The surface that the binder covered on its target, a DUF5361 domain-containing protein from Rhodococcus, was built from several helices and a connecting loop. A tryptophan lay near its middle, with leucines and a methionine to one side, the exposed backbone of the loop to the other, and charged residues around the rim.

The target's sequence was: MTALLALMDEHREAIESDLLDRGLRLSRLGTPDLLWSELKAVVKRALGDPYSALLRAVDPDSAGWGKRELLLAELIDTARWLKWAKTPDGQRNLRHPKPIPRPGVEKPEVLGTDAVPIDEMDSWLGWSA

The binder, a 63-residue miniprotein, began as: QPPRPITAADLETAVRAAGETPDPERIRIHLARSGPAMNEEGLSVEEALRSYRDFLDFIDDDN

Backbone model:
């Protein structure tokens, strides 16, 4: 088994942090206090946990992005679009709201190489910028 | 009884006594990659065998 051993070598401190949250210590690995199968279970859960220290270390772009955050981003995108659609800019199809960036999506290359001041859109919720 | 560290020889002996063939390379990795408490606490033979079997299941089961 090389993947867990590699994680232990590369991300030992993050694994220890996640273990400490459960009252477990990597120094006790191999004793009845922490079996290898238990370490594997904790690591597997941590890699799927948006709030774990291990996910923060391994994939910082995904860290903090649980189901709640994804739903909020979708809600905010929808609200921004609905508000924009009622403005003069929306009536003229100008200054489209940008979606909130999500993990696994490339940064939006702004299609506004045209006159829309794209740097300003990220500073607002809706059209308050 | 006073605890003493489990050595590779102790574990090989325990594995043979349980009717299994010890794997020296896997014993070496298990002892080297486990935490220092494993060496410091003096596990019972039964605890050491359970730990080793758990390690074997882990290393054989997954990549």
């Amino acid at each position: 088994m090389t993947a867990l051993l590699a994680l232990m070598d590369e991300h030992r401190e993050a694994i220890e942090s996640d273990l400490l949250d459960r009252g477990l210590r990597l120094s006790r690995l191999g004793t009845p206090d922490l079996l290898w199968s238990e370490l594997k279970a904790v690591v597997k859960r941590a890699l799927g946990d948006p709030y774990s220290a291990l996910l923060r270390a391994v994939d910082p772009d995904s860290a903090g992005w649980g189901k709640r955050e994804l739903l909020l981003a979708e809600l905010i995108d929808t609200a921004r679009w609905l508000k924009w659609a009622k403005t003069p800019d929306g009536q003229r199809n100008l200054r489209h709201p940008k979606p909130i960036p999500r993990p696994g999506v490339e940064k939006p290359e702004v299609l506004g190489t045209d006159a829309v001041p794209i740097d300003e859109m990220d500073s607002w919720l809706g059209w308050s910028a | 009884q006073p605890p003493r560290p489990i050595t590779a020889a102790d574990l090989e002996t325990a594995v043979r006594a349980a009717g299994e063939t010890p794997d020296p390379e896997r014993i070496r990795i298990h002892l080297a990659r486990s935490g220092p408490a494993m060496n410091e606490e003096g596990l019972s033979v039964e605890e050491a065998l359970r730990s080793y079997r758990d390690f074997l299941d882990f290393i054989d089961d997954d990549n």

All structures and effects described here came from comparing computed predictions, and none was measured.

At the start, the binder's second helix ran along the target's S27 to G30, while binder H30 and S34 hydrogen-bonded to target W36. From the third helix, binder F55 and F58 leaned against the same tryptophan. Each round mutated the best design so far, and mutations were carried forward only if they improved on it.

The first round introduced G35W, and its predicted effect on binding was unfavorable. The glycine, in the second helix, had shared a backbone hydrogen bond with target L29, whereas the tryptophan found no lasting partner. The neighboring binder residues P36 and A37 also lost hold of target S27, which suggested that the bulky ring disturbed a close approach of the two backbones.

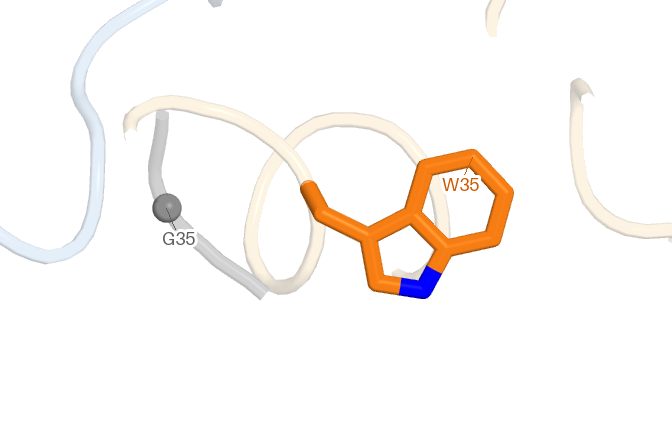
G35W is shown with the old binder laid onto the new pose, the old side chain gray and the new one orange; target residues, blue in other close-ups, were too distant to draw. Throughout, dashed lines are the polar contacts of just the one model drawn; the discussion ignores those that don't recur across predictions.

In round two, the M38G variant's modelled grip on the target was looser than before. The methionine had rested on target G30, but the glycine only grazed target T31, and binder S34 lost its hydrogen bond to target W36. A long side chain was probably useful for covering the loop, and glycine may also have made the helix less stable.

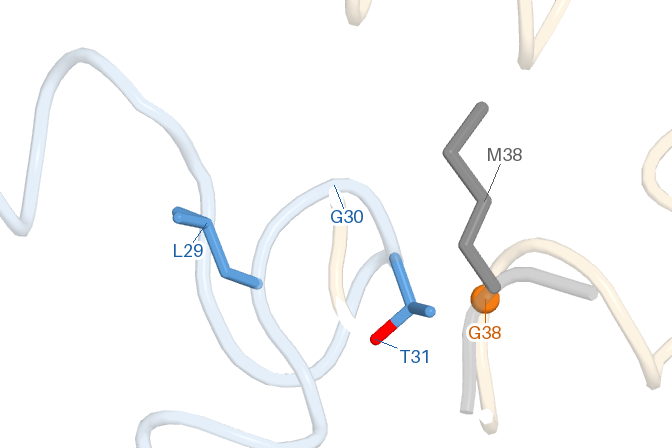
M38G is shown beside target L29, G30 and T31.

When the binder carried R26L, in round three, its predicted affinity rose, and the mutation was kept. Neither residue at this second-helix position made steady contact with the target, so direct contacts did not explain the gain. Elsewhere, binder H30 settled against target W36, binder S34 bonded to the backbone of target L29, and binder E40 formed a salt bridge with target R28. The backbone bond from binder G35 disappeared, so it was evidently dispensable.

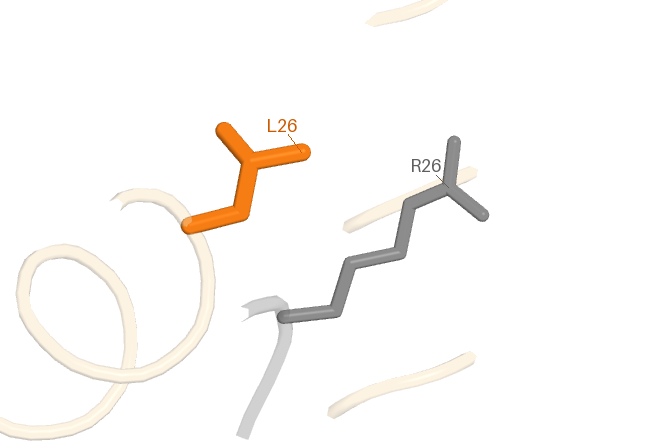
R26L is shown with no target residue near enough to draw.

With F55Y in place for round four, the target was predicted to be held more weakly. The phenylalanine, on the third helix, had touched both L5 and W36 of the target, and the tyrosine kept only W36. The two side chains differ by a single hydroxyl, which was presumably unwelcome in this nonpolar patch.

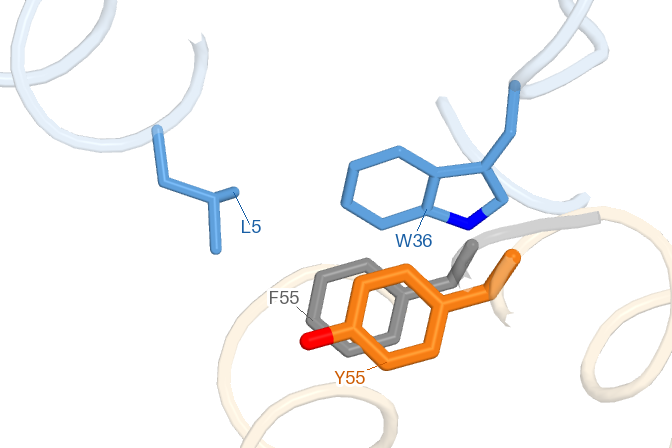
F55Y is shown with target L5 and W36.

Round five's complex, bearing A37V+I59K, was computed to be looser than that of the best design so far. The valine kept the alanine's contact with target R28 and added target T31, while the lysine lay against target T2 as the isoleucine had. The salt bridge from binder E40 to target R28 was lost. Valine's poor fit to helices or the new charge could have been responsible, but the pairing left this open.

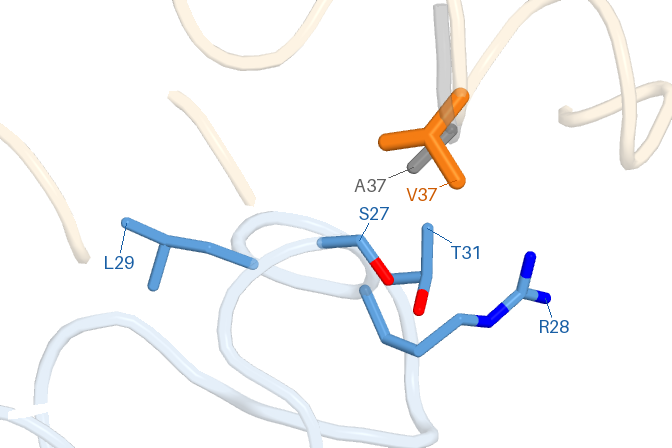
A37V is shown among target S27, R28, L29 and T31.

For F55I+I59L, in round six, the prediction in short was worse binding. Binder I55 touched target W36 but no longer L5, while binder L59 retained target T2 and picked up L5. Binder H30 also came away from target W36. Loss of the aromatic ring was a plausible cause, although the two mutations were not tried separately.

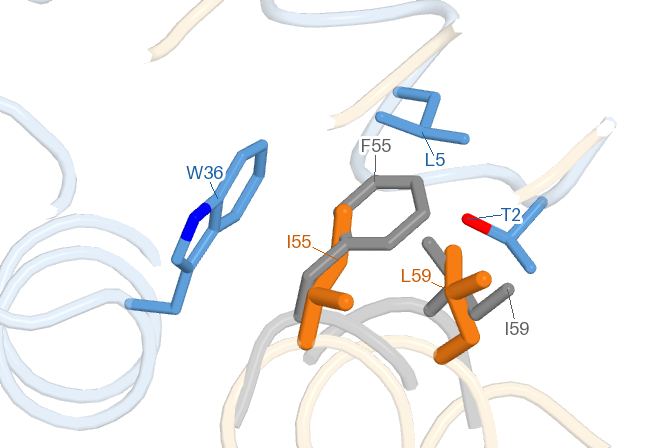
F55I+I59L is shown with target T2, L5 and W36.

Round seven brought R33W, whose predicted effect on binding was favorable. The arginine, on the second helix, had paired with target D9 and rested on target W36. The tryptophan gave up the salt bridge and lay against target M8, L29 and W36, and binder M38 regained target G30. Covering this hydrophobic surface with a broad ring apparently outweighed both the ion pair and the contacts that binder F55 and F58 lost with target L5. R33W was carried forward with R26L.

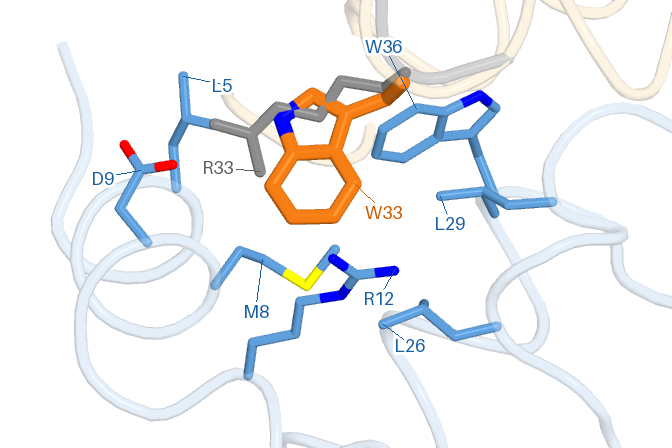
R33W is shown with target residues including M8, D9, L29 and W36.

The modelled grip of the E40T variant, in round eight, was no tighter or looser than before, and the mutation was dropped. The glutamate's salt bridge to target R28 gave way to a glancing touch from the threonine. Ion pairs at the rim compete with water and often contribute little, which may have been the case here.

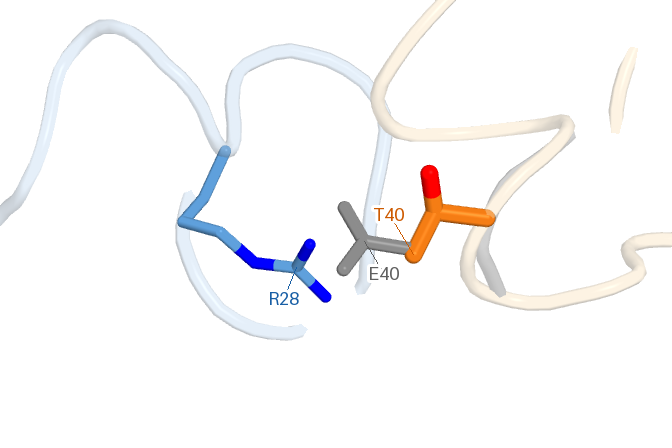
E40T is shown beside target R28.

When the binder carried S34W, in round nine, its predicted affinity fell sharply. The serine had hydrogen-bonded to both target W36 and the backbone of target L29. The tryptophan made neither bond and lay on target G30, which binder M38 ceased to touch, and binder A37 lost target R28. The site seemed to suit a small polar group fitted between the loop and the target's tryptophan.

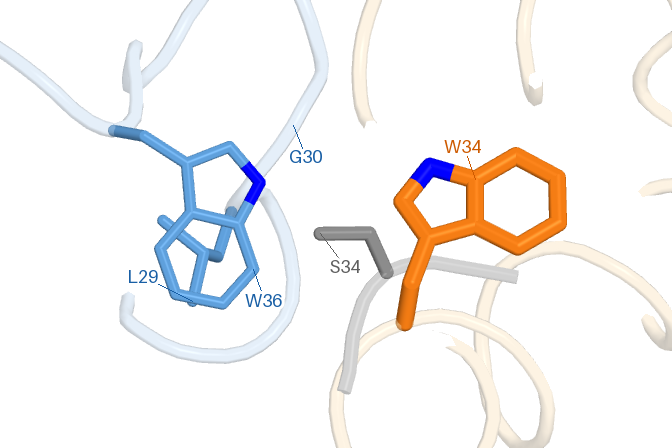
S34W is shown with target L29, G30 and W36.

With F58I, in round ten, the target was expected to be held about equally tightly, so the phenylalanine stayed. From the third helix, its ring had reached target L4, M8, W36, L39 and K40. The isoleucine lost M8 and L39 but added target S37, and binder D61 gained a salt bridge to target K40. A smaller hydrophobic residue appeared adequate, perhaps helped by such adjustments nearby.

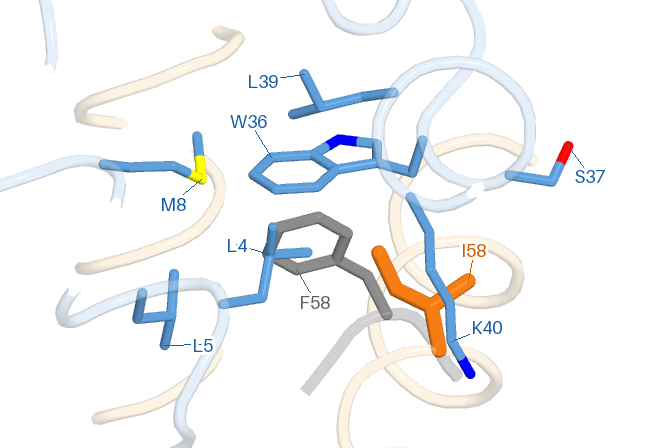
F58I is shown with target residues including L4, M8, W36, S37, L39 and K40.

The complex bearing R50E+D61P, in round eleven, was predicted to be about as tight as that of the best design so far, and neither mutation was kept. Binder position 50, on the third helix, had no steady contact with either charge. In the binder's tail, the aspartate had only brushed target A3, L4 and K44, so the proline's lack of contact probably forfeited little.

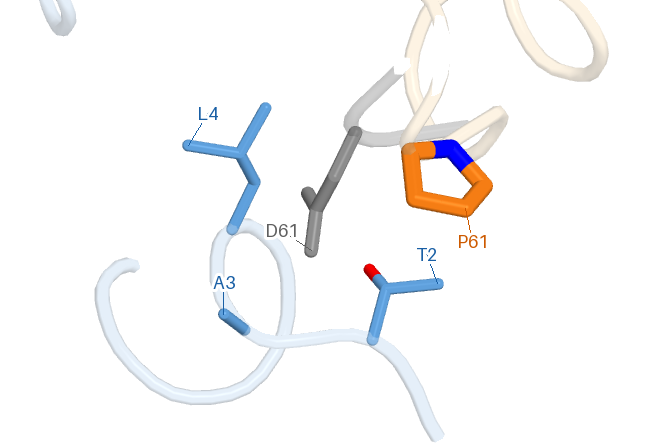
D61P is shown near target T2, A3 and L4.

For M38Y+I59M, in round twelve, the forecast was worse binding. The tyrosine sat on target G30 as the methionine had, and binder M59 added target L5 to the existing contact with target T2. However, binder D54 lost target W36, and binder D57 lost its backbone hydrogen bond to target K40. The third helix may have been seated less well, but the contacts did not single out either mutation.

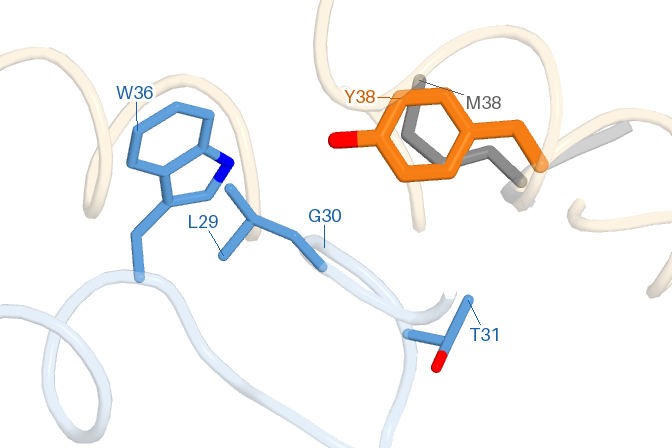
M38Y is shown with target L29, G30, T31 and W36.

Round thirteen tried S34L, and its computed effect on binding was unfavorable. The leucine touched target L29 but could not replace the serine's hydrogen bonds to target L29 and W36, and binder M38 again lost target G30. The penalty was smaller than with tryptophan, consistent with a site where both lost bonds and added bulk mattered.

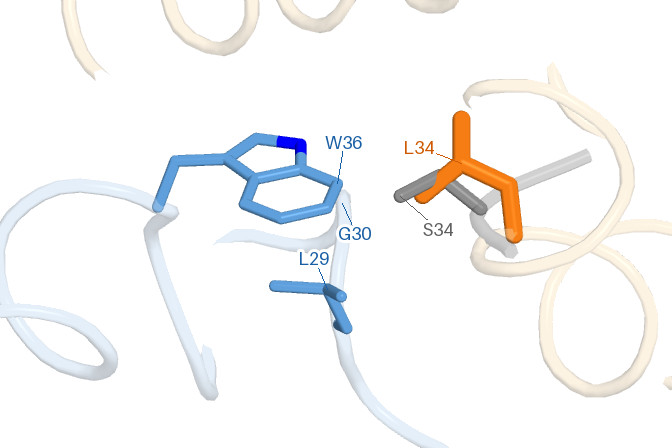
S34L is shown with target L29, G30 and W36.

In round fourteen, the D54Y variant's predicted grip was much the same as before, and the aspartate remained. It had rested on target W36 from the third helix, and the tyrosine spread over target L35, W36 and S37 with no changes elsewhere. Touching more of the surface was not in itself an improvement.

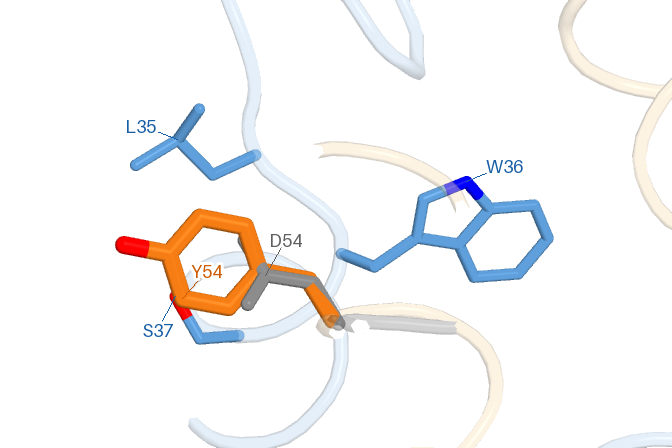
D54Y is shown against target L35, W36 and S37.

When the binder carried I59A+D61Q, in round fifteen, its expected affinity rose, and both mutations were kept. The isoleucine had leaned on target T2, whereas the alanine hydrogen-bonded to it through the backbone and touched target L5. The glutamine only skimmed the target, as the aspartate had. Binder F55 and F58 regained target L5, and binder D57 traded its backbone bond to target K40 for a salt bridge. A smaller residue may have let the end of the third helix settle closer, although neither mutation could be credited alone.

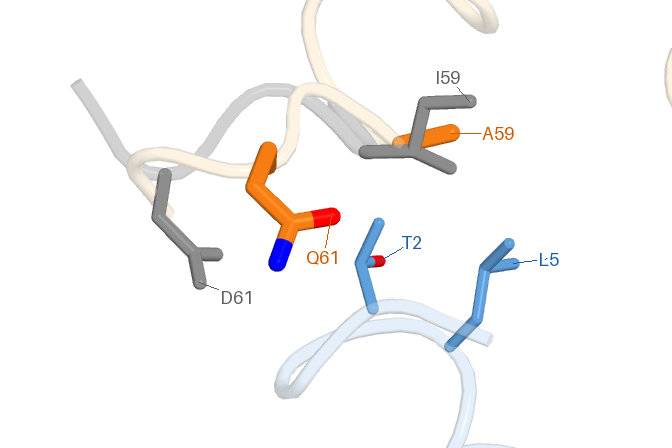
I59A+D61Q is shown with target T2 and L5, the old binder laid onto the new pose.

With M38N+S51A, in round sixteen, the target was predicted to be held far more weakly. The asparagine hovered near target L29, G30 and T31 without the methionine's packing on G30. The alanine touched target G30 as the serine had, and binder A59 lost target L5. Poorer coverage of the loop would agree with the M38G result, though removal of the serine's hydroxyl may also have counted.

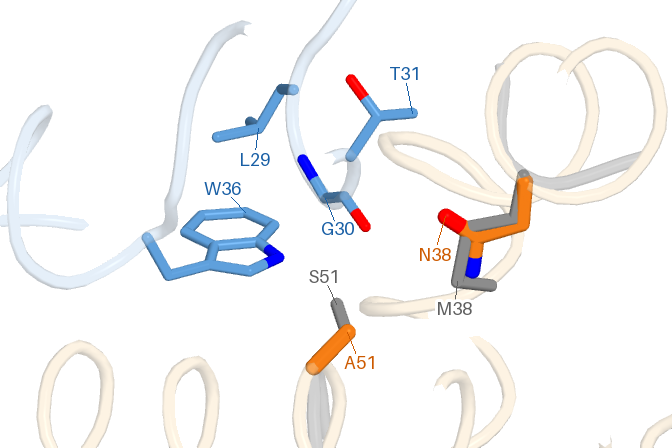
M38N+S51A is shown with target L29, G30, T31 and W36.

Round seventeen's complex, bearing H30R, was computed to be far looser than that of the best design so far. The histidine, on the second helix, had lain against target W36. With arginine, the binder could not be placed reliably, so there were no new contacts to interpret. A compact ring possibly suited this spot better than a long, charged chain.

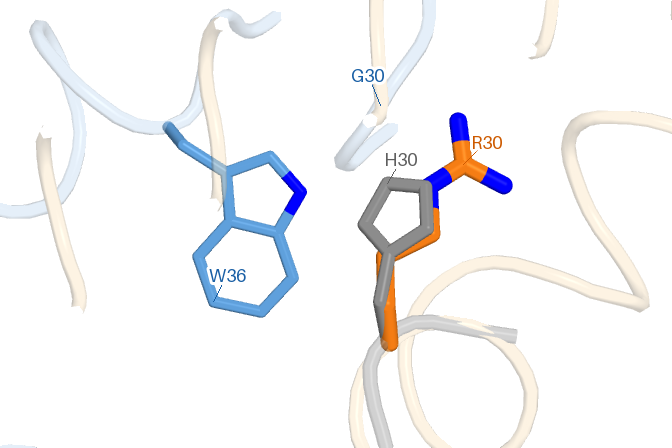
H30R is shown with target G30 and W36.

Round eighteen returned to F55Y, now alongside R33W+I59A+D61Q, and the prediction was far worse binding. Once more the tyrosine kept target W36 and lost the phenylalanine's contact with target L5, and this time binder A59 lost L5 too. The result in a second background strengthened the inference that this patch accommodated a hydroxyl poorly.

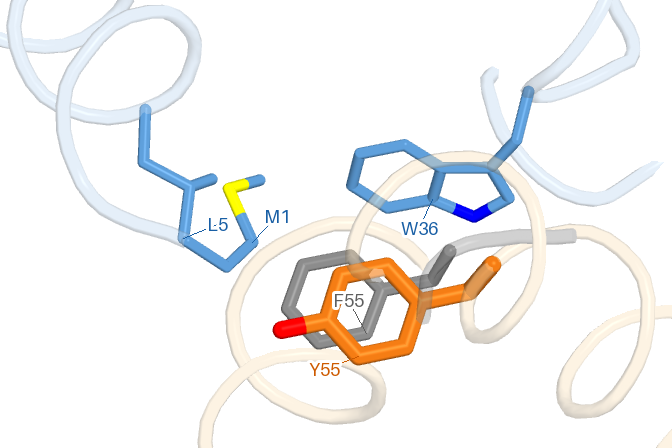
F55Y is shown with target M1, L5 and W36.

Round nineteen introduced W33E+S51V, and the predicted effect on binding was strongly unfavorable. Binder W33 had by then covered target M8, R12 and W36, whereas the glutamate touched target L5 and W36. The valine reached beyond the serine's contact with target G30 to T31 and P32. The whole binder shifted, and its S34 lost the bond to target L29. A charge on the hydrophobic patch, a branched residue against the loop, or both could have displaced it.

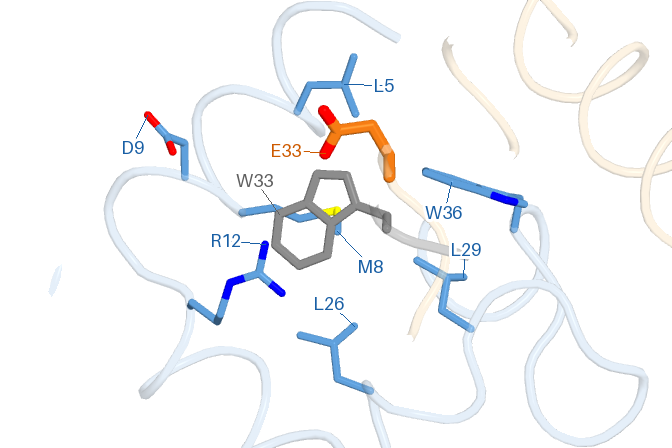
W33E is shown with target residues including L5, M8, R12 and W36.

The best design overall was the one from round fifteen, carrying R26L+R33W+I59A+D61Q. It was predicted to bind far better than the starting design, and its interface was modelled with confidence.

Its sequence was: QPPRPITAADLETAVRAAGETPDPELIRIHLAWSGPAMNEEGLSVEEALRSYRDFLDFADQDN

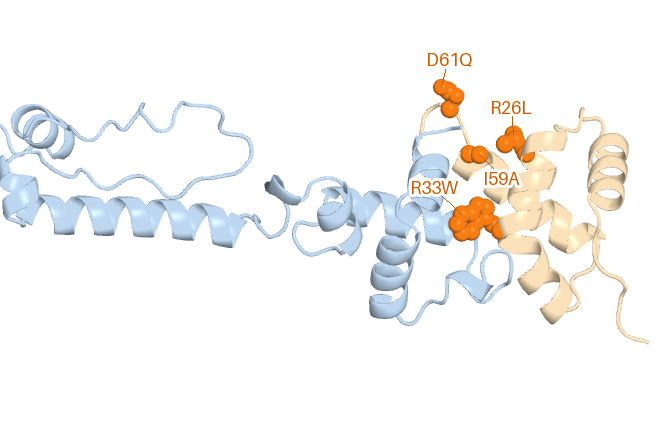
The whole final complex is shown with the target pale blue, the binder pale orange and the side chains that differ from the start as orange spheres.

The predictions favored a binder that surrounded target W36 and covered the adjoining L4, L5 and M8. On the binder, that meant histidine at 30, tryptophan at 33, phenylalanine at 55 and a hydrophobic residue at 58, where isoleucine served about as well as phenylalanine. Along the target's loop they favored the binder's small, hydrogen-bonding S34, its G35, and the long, nonpolar M38. Leucine at binder position 26 helped without steady contact, and alanine at 59 with glutamine at 61 helped as a pair, while positions 40, 50 and 54 tolerated the changes tried. The predictions weighed against bulky residues at 34 and 35, shortening the side chain at 38, arginine at 30 and a hydroxyl on the ring at 55.